Side-chain changes in a minibinder against a HEPN domain-containing protein

The site on this HEPN domain-containing protein from Acidaminococcaceae posed a problem of mixed chemistry: one helical, 74-residue minibinder had to accommodate a broad acidic surface, a basic patch and a loop rich in aromatic rings.

Target sequence: MLPEQDVLSKRRMEQAKQCLVSADTLLKINDLRGAVNRAYYAVFHAMRSVLILEGKDFAKHSGVISYFRREYIKTGIFTVDISDTITELFNNRSSGDYDDYFDFTEEEVRDMIGEAEQFVSVIGAYHEKR

Starting binder: DREVIRRLRALKRRMRRLRRLARRARRAGDREAFRRYARAHRAVRRRFSRLLERWYAASGLSDEEFERLLALVQ

The two are predicted to dock like this:
């Protein structure tokens, strides 16, 4: 692990935390779609904070997610429960052909933010322990 | 493993039925019914992905099999 990788990793964790703050703010002003988007990006940046320690960088979100699952979840470094958070937030951030019917409740979005917060906390603990 | 496959198949059948009902409600302009079916579909989809992810973590699936099956519900 190179020193610049550690600096970038810390920046990605800061980005993740900023996304959580944004998600909470957007929820409070009833921008539910925006809040879900920020919750997903919090999880995304947290994953990138781990991958950059190996010098891994992927052009597509799917590459980041697949690599993280294979190398950090299937291996037992992280529990399978946080893989479920990735999948749920990835799926929920896009309505696809149903964009005119954003149908999540405020309570559901609050729960999604809580899951993203737990994910970022787990990644933070990993960084502290390593 | 036969039990896991049966559970995944049952969940997938339920997802197809709920998606069909949601689409029908959308075409009818019935927003309340659409929201109800969409929420139910998301709950079943989450149960499917959770079961699949646990099976993958327990080494019941190759990386390629896991990704193909997960793509069915994404």
């Amino acid at each position: 692990m190179l020193p610049e990788q550690d600096v970038l990793s810390k920046r990605r964790m800061e980005q993740a935390k900023q996304c959580l703050v944004s998600a909470d703010t957007l929820l409070k002003i009833n921008d539910l779609r925006g809040a879900v988007n920020r919750a997903y990006y919090a999880v995304f940046h947290a994953m990138r904070s781990v991958l950059i320690l190996e010098g891994k960088d992927f052009a597509k979100h799917s590459g980041v997610i697949s690599y993280f699952r294979r190398e950090y979840i299937k291996t037992g470094i992280f529990t399978v429960d946080i893989s479920d958070t990735i999948t749920e937030l990835f799926n929920n951030r896009s309505s696809g052909d149903y964009d005119d019917y954003f149908d999540f409740t405020e309570e559901e979005v609050r729960d999604m933010i809580g899951e993203a917060e737990q994910f970022v906390s787990v990644i933070g603990a990993y960084h502290e322990k390593r | 493993d036969r039990e896991v496959i049966r559970r995944l198949r049952a969940l997938k059948r339920r997802m197809r039925r709920l998606r069909r009902l949601a689409r029908r409600a959308r075409r009818a302009g019935d927003r309340e019914a659409f929201r109800r079916y969409a929420r139910a579909h998301r709950a079943v989809r989450r149960r499917f992905s959770r079961l699949l992810e646990r099976w993958y973590a327990a080494s019941g699936l190759s990386d390629e099999e896991f990704e193909r099956l997960l793509a069915l519900v994404q």

All structures and outcomes were computed, not measured, with shifts in binding taken from a model's assessment of each predicted interface. Each trial changed the binder and was compared with the template, the best design up to that point.

Trial 1. E53→Q was expected to give a much weaker binder. Binder E53 had rested against target S83 and hydrogen-bonded to T87 and the D84 backbone, despite the nearby negative charge of D84. Glutamine removed that repulsion, but the variant could not be placed reliably, leaving the loss unexplained.

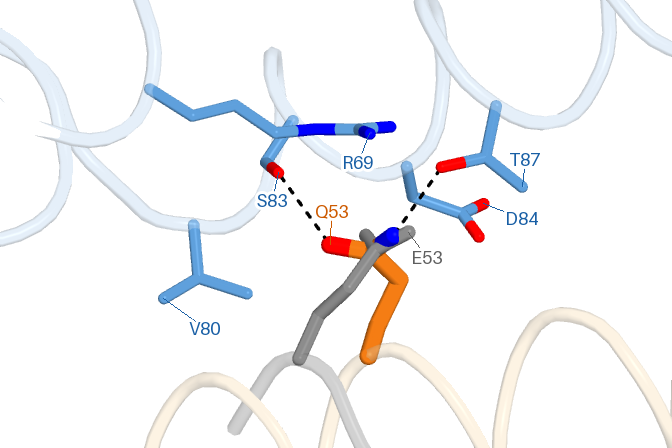
E53→Q, with the old side chain in gray, the new in orange, and target residues including S83, D84 and T87 in blue. In every panel, a dashed line is a polar contact in that particular model; a bond that most other predictions lack is treated as absent in the text.

Trial 2. R50→Y + Y56→D also made for a much weaker predicted binder. On the binder's second helix, R50 had formed a salt bridge with target D84, and Y56 had lain against target K74. No dependable pose emerged, and either change could have been responsible.

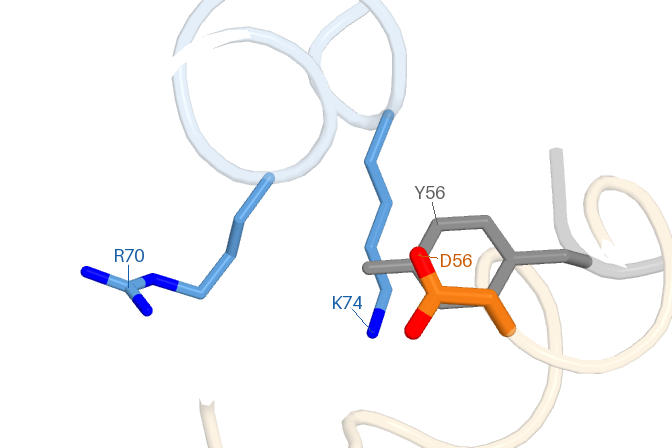
Y56→D beside target R70 and K74.

Trial 3. With R26→V + R42→V + E67→R, a far weaker binder was expected, and the starting design remained the template. Binder R26 had contacted target D97 and Y101, R42 had paired with target D103 and E108, and E67 had hydrogen-bonded to target S66. Disrupting polar contacts on all three binder helices plausibly did the damage, although the new pose was uncertain.

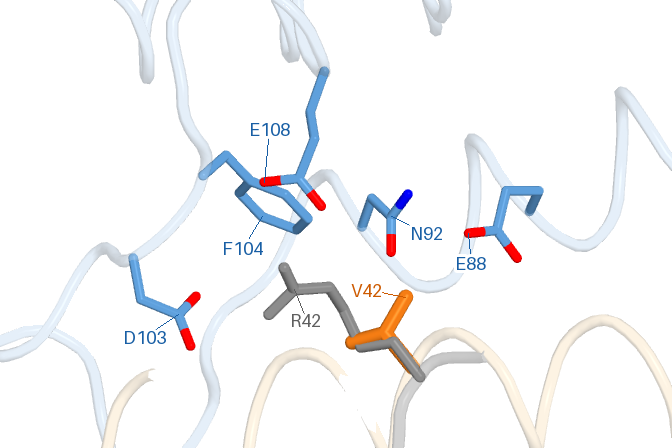
R42→V, overlaid on the earlier design's pose, near target D103, F104 and E108.

Trial 4. I5→V + E53→I was expected to be a stronger binder and became the template. Binder position 5 had no persistent target contact before or after. I53 exchanged the glutamate's hydrogen bonds and charge repulsion for packing against target V80 and S83. Given the glutamine result, nonpolar packing was a likelier explanation than charge removal alone, though neither change was isolated.

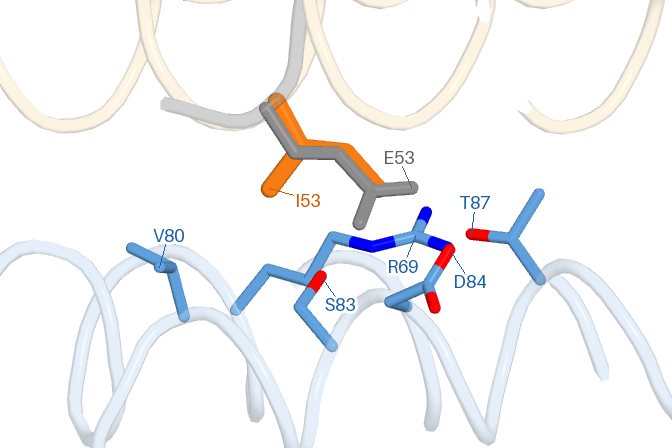
E53→I among target V80, S83, D84 and T87.

Trial 5. A57→V yielded a much stronger predicted binder and was carried forward. Near the end of the second helix, alanine had only grazed target K74 and V80, whereas valine settled against K74, probably using the hydrocarbon part of the lysine. Elsewhere, binder R54, Y56 and Q74 gained contacts with target D84, R69 and N91, respectively, while binder R46 lost its salt bridges. The benefit may therefore have included a wider adjustment.

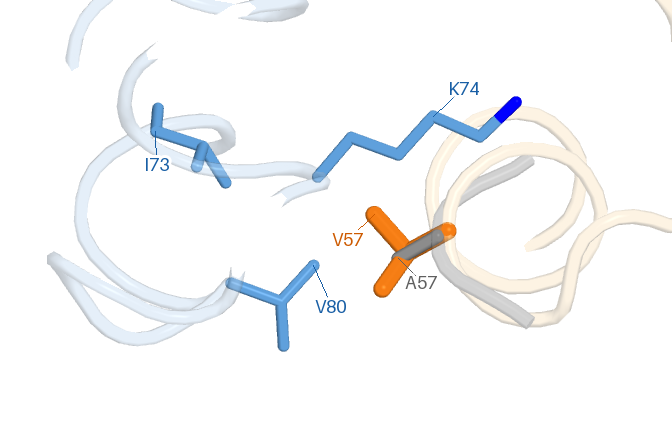
A57→V beside target I73, K74 and V80.

Trial 6. D63→E left predicted binding about the same and was not kept. On the third helix, the longer acid switched its salt bridge from target K74 to R70, apparently an even exchange within the basic patch.

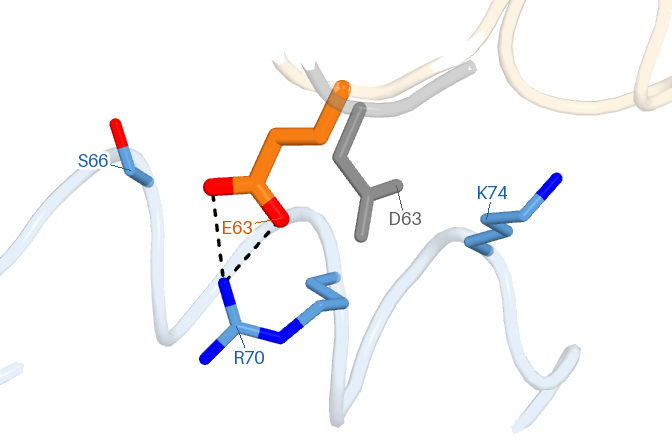
D63→E near target S66, R70 and K74.

Trial 7. F66→L was expected to be a comparable binder, so the template stood. Phenylalanine had leaned on target R69, which leucine scarcely reached, suggesting that the ring contact was dispensable.

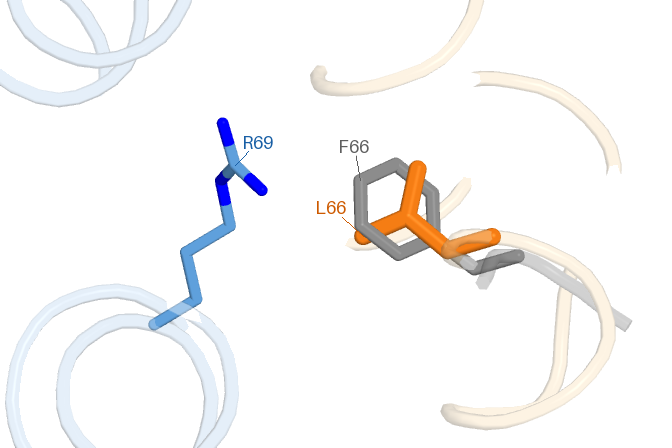
F66→L beside target R69.

Trial 8. R46→H + I53→T + R54→W was expected to be a far weaker binder. H46 stayed against target E88 and added a hydrogen bond to D84, while T53 touched target V80 instead of S83. W54 lost the arginine's hold on target V80, D81 and D84. Losing those charge pairs was a plausible cause, but could not be separated from the other changes.

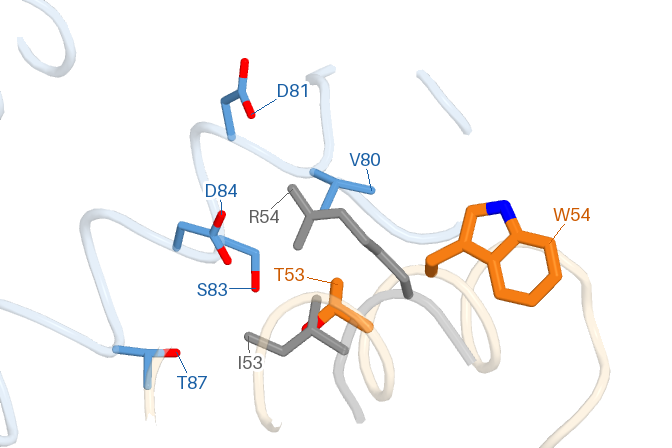
I53→T + R54→W near target V80, D81, S83 and D84.

Trial 9. A38→V + L61→I made little difference to expected binding and was set aside. Valine kept alanine's contact with target Y98 and also reached F102, without evident benefit. Binder position 61, in a loop, still only brushed target K74.

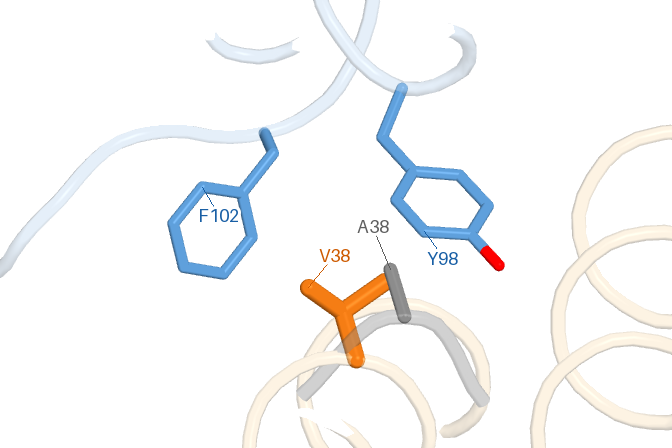
A38→V against target Y98 and F102.

Trial 10. For R23→H + A38→Y, the expectation was a weaker binder. Histidine lost the first-helix arginine's salt bridge to target D97. Tyrosine lay against target Y98 and F102, while binder R35 and H41 lost contacts with that loop. Either the missing charge or crowding could have accounted for the decline.

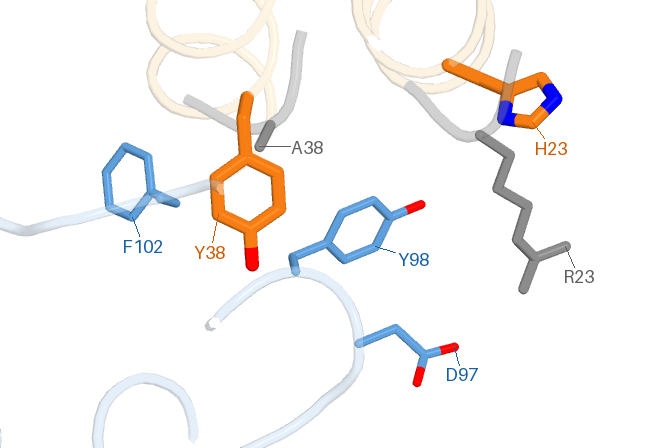
R23→H + A38→Y with target D97, Y98 and F102.

Trial 11. E67→Q gave a binder of similar predicted strength and was not adopted. The amide preserved the hydrogen bond to target S66, which apparently needed no charge.

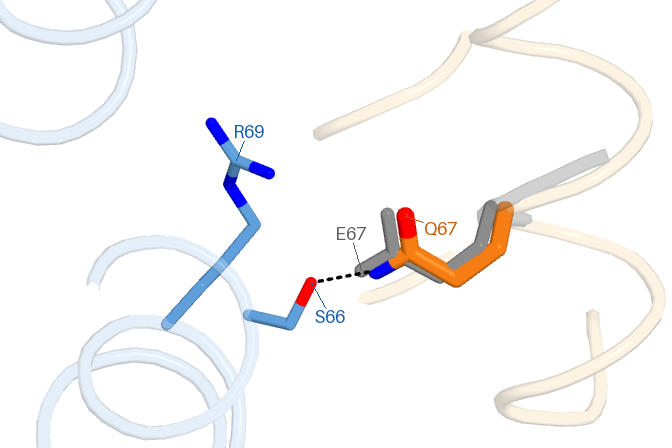
E67→Q near target S66 and R69.

Trial 12. R46→L was expected to weaken the binder. Leucine rested on target E88 as arginine had, but binder R35, Y56 and Q74 lost contacts elsewhere. A positive charge probably suited these acidic surroundings even without a direct salt bridge.

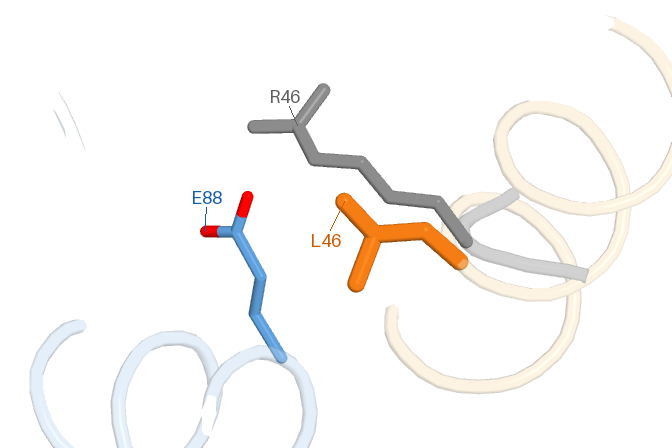
R46→L beside target E88.

Trial 13. R39→V + R50→K + D63→E produced a stronger predicted binder, which became the template. V39 and K50 touched target E108 and D84, respectively, without the former salt bridges, and E63 paired with target R70 instead of K74. Meanwhile, binder R42 and R45 gained hydrogen bonds to the target's D103 backbone and N92, and binder R46 regained its bridge to target E115. Better seating of these arginines may have outweighed the losses. D63→E alone had been neutral, pointing to the other changes or the combination.

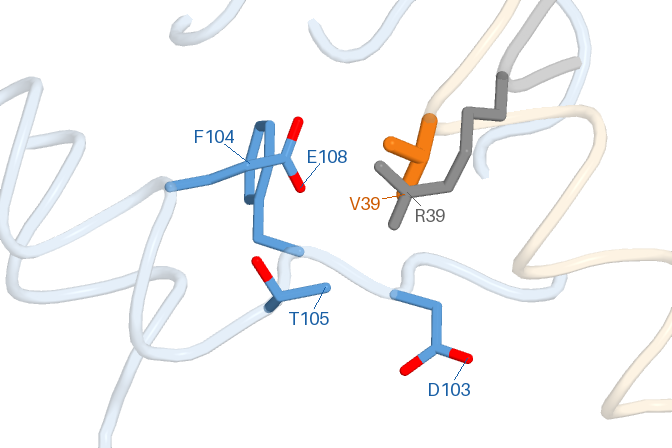
R39→V near target D103, F104, T105 and E108.

Trial 14. A38→M + W55→H was expected to be a weaker binder. Methionine extended beyond target Y98 to F102, while binder V39 left target E108 and binder R42 lost its bond to the target backbone. Position 55 made no lasting target contact in either form, so bulk at 38 was the likelier cause, though an effect on the binder's fold remained possible.

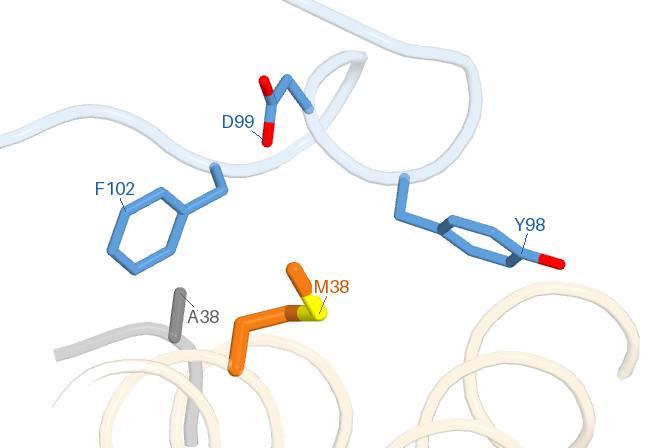
A38→M beside target Y98, D99 and F102.

Trial 15. After E67→N, predicted binding was essentially unchanged, and the template was retained. The shorter side chain gave up a hydrogen bond to target S66 and a salt bridge to R69, suggesting that these contributed little.

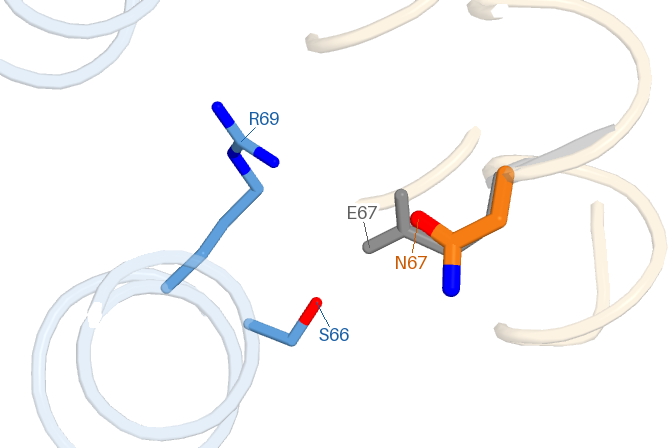
E67→N near target S66 and R69.

Trial 16. R46→E was expected to make a much weaker binder. Charge reversal removed the salt bridge to target E115 and placed an acid beside target E88. Repulsion would explain why the penalty was larger than for neutral leucine.

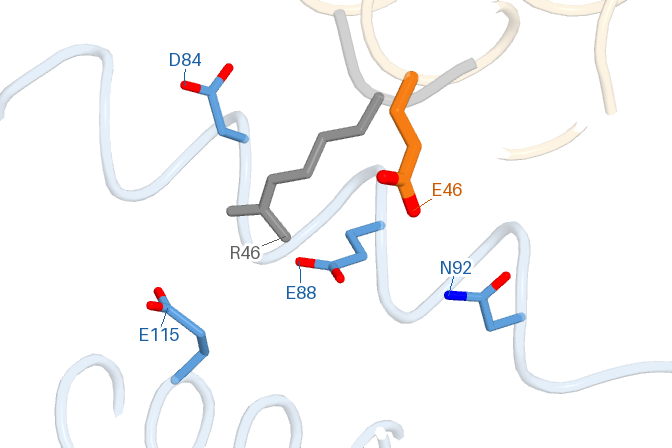
R46→E among target D84, E88, N92 and E115.

The best design came from trial 13 and carried I5→V + R39→V + R50→K + E53→I + A57→V + D63→E. It was expected to be a much stronger binder than the starting design, and its interface was modelled with confidence.

Final binder: DREVVRRLRALKRRMRRLRRLARRARRAGDREAFRRYAVAHRAVRRRFSKLLIRWYVASGLSEEEFERLLALVQ

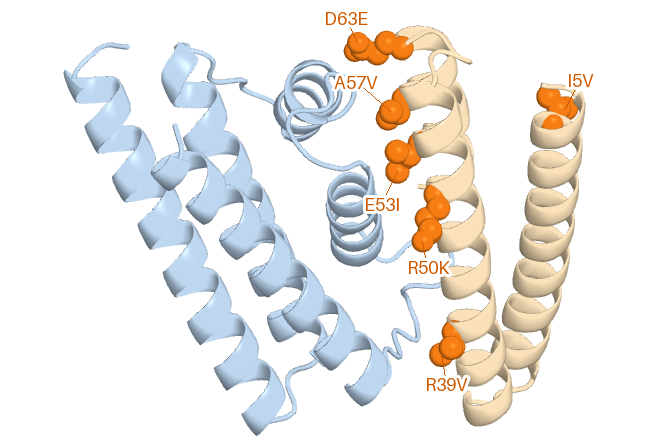
The final complex, with the target in pale blue, the binder in pale orange and side chains differing from the start as orange spheres.

The predictions favored an interface carried mainly by the binder's second helix, with arginines facing the target's acids: R42 at E108, R46 at E88 and E115, and R54 at D81 and D84. Of these, only R46 was tested alone, and arginines at 39 and 50 were replaceable. They also favored branched nonpolar side chains toward the end of that helix, most clearly valine at 57 against target K74 and probably isoleucine at 53 against target S83. A small residue at 38 appeared to suit the target's aromatic loop, while binder positions 63, 66 and 67 tolerated modest changes. The predictions argued against leucine and especially glutamate at 46, against glutamine at 53 and, less certainly, against bulk at 38 or replacing R42, R54 or Y56.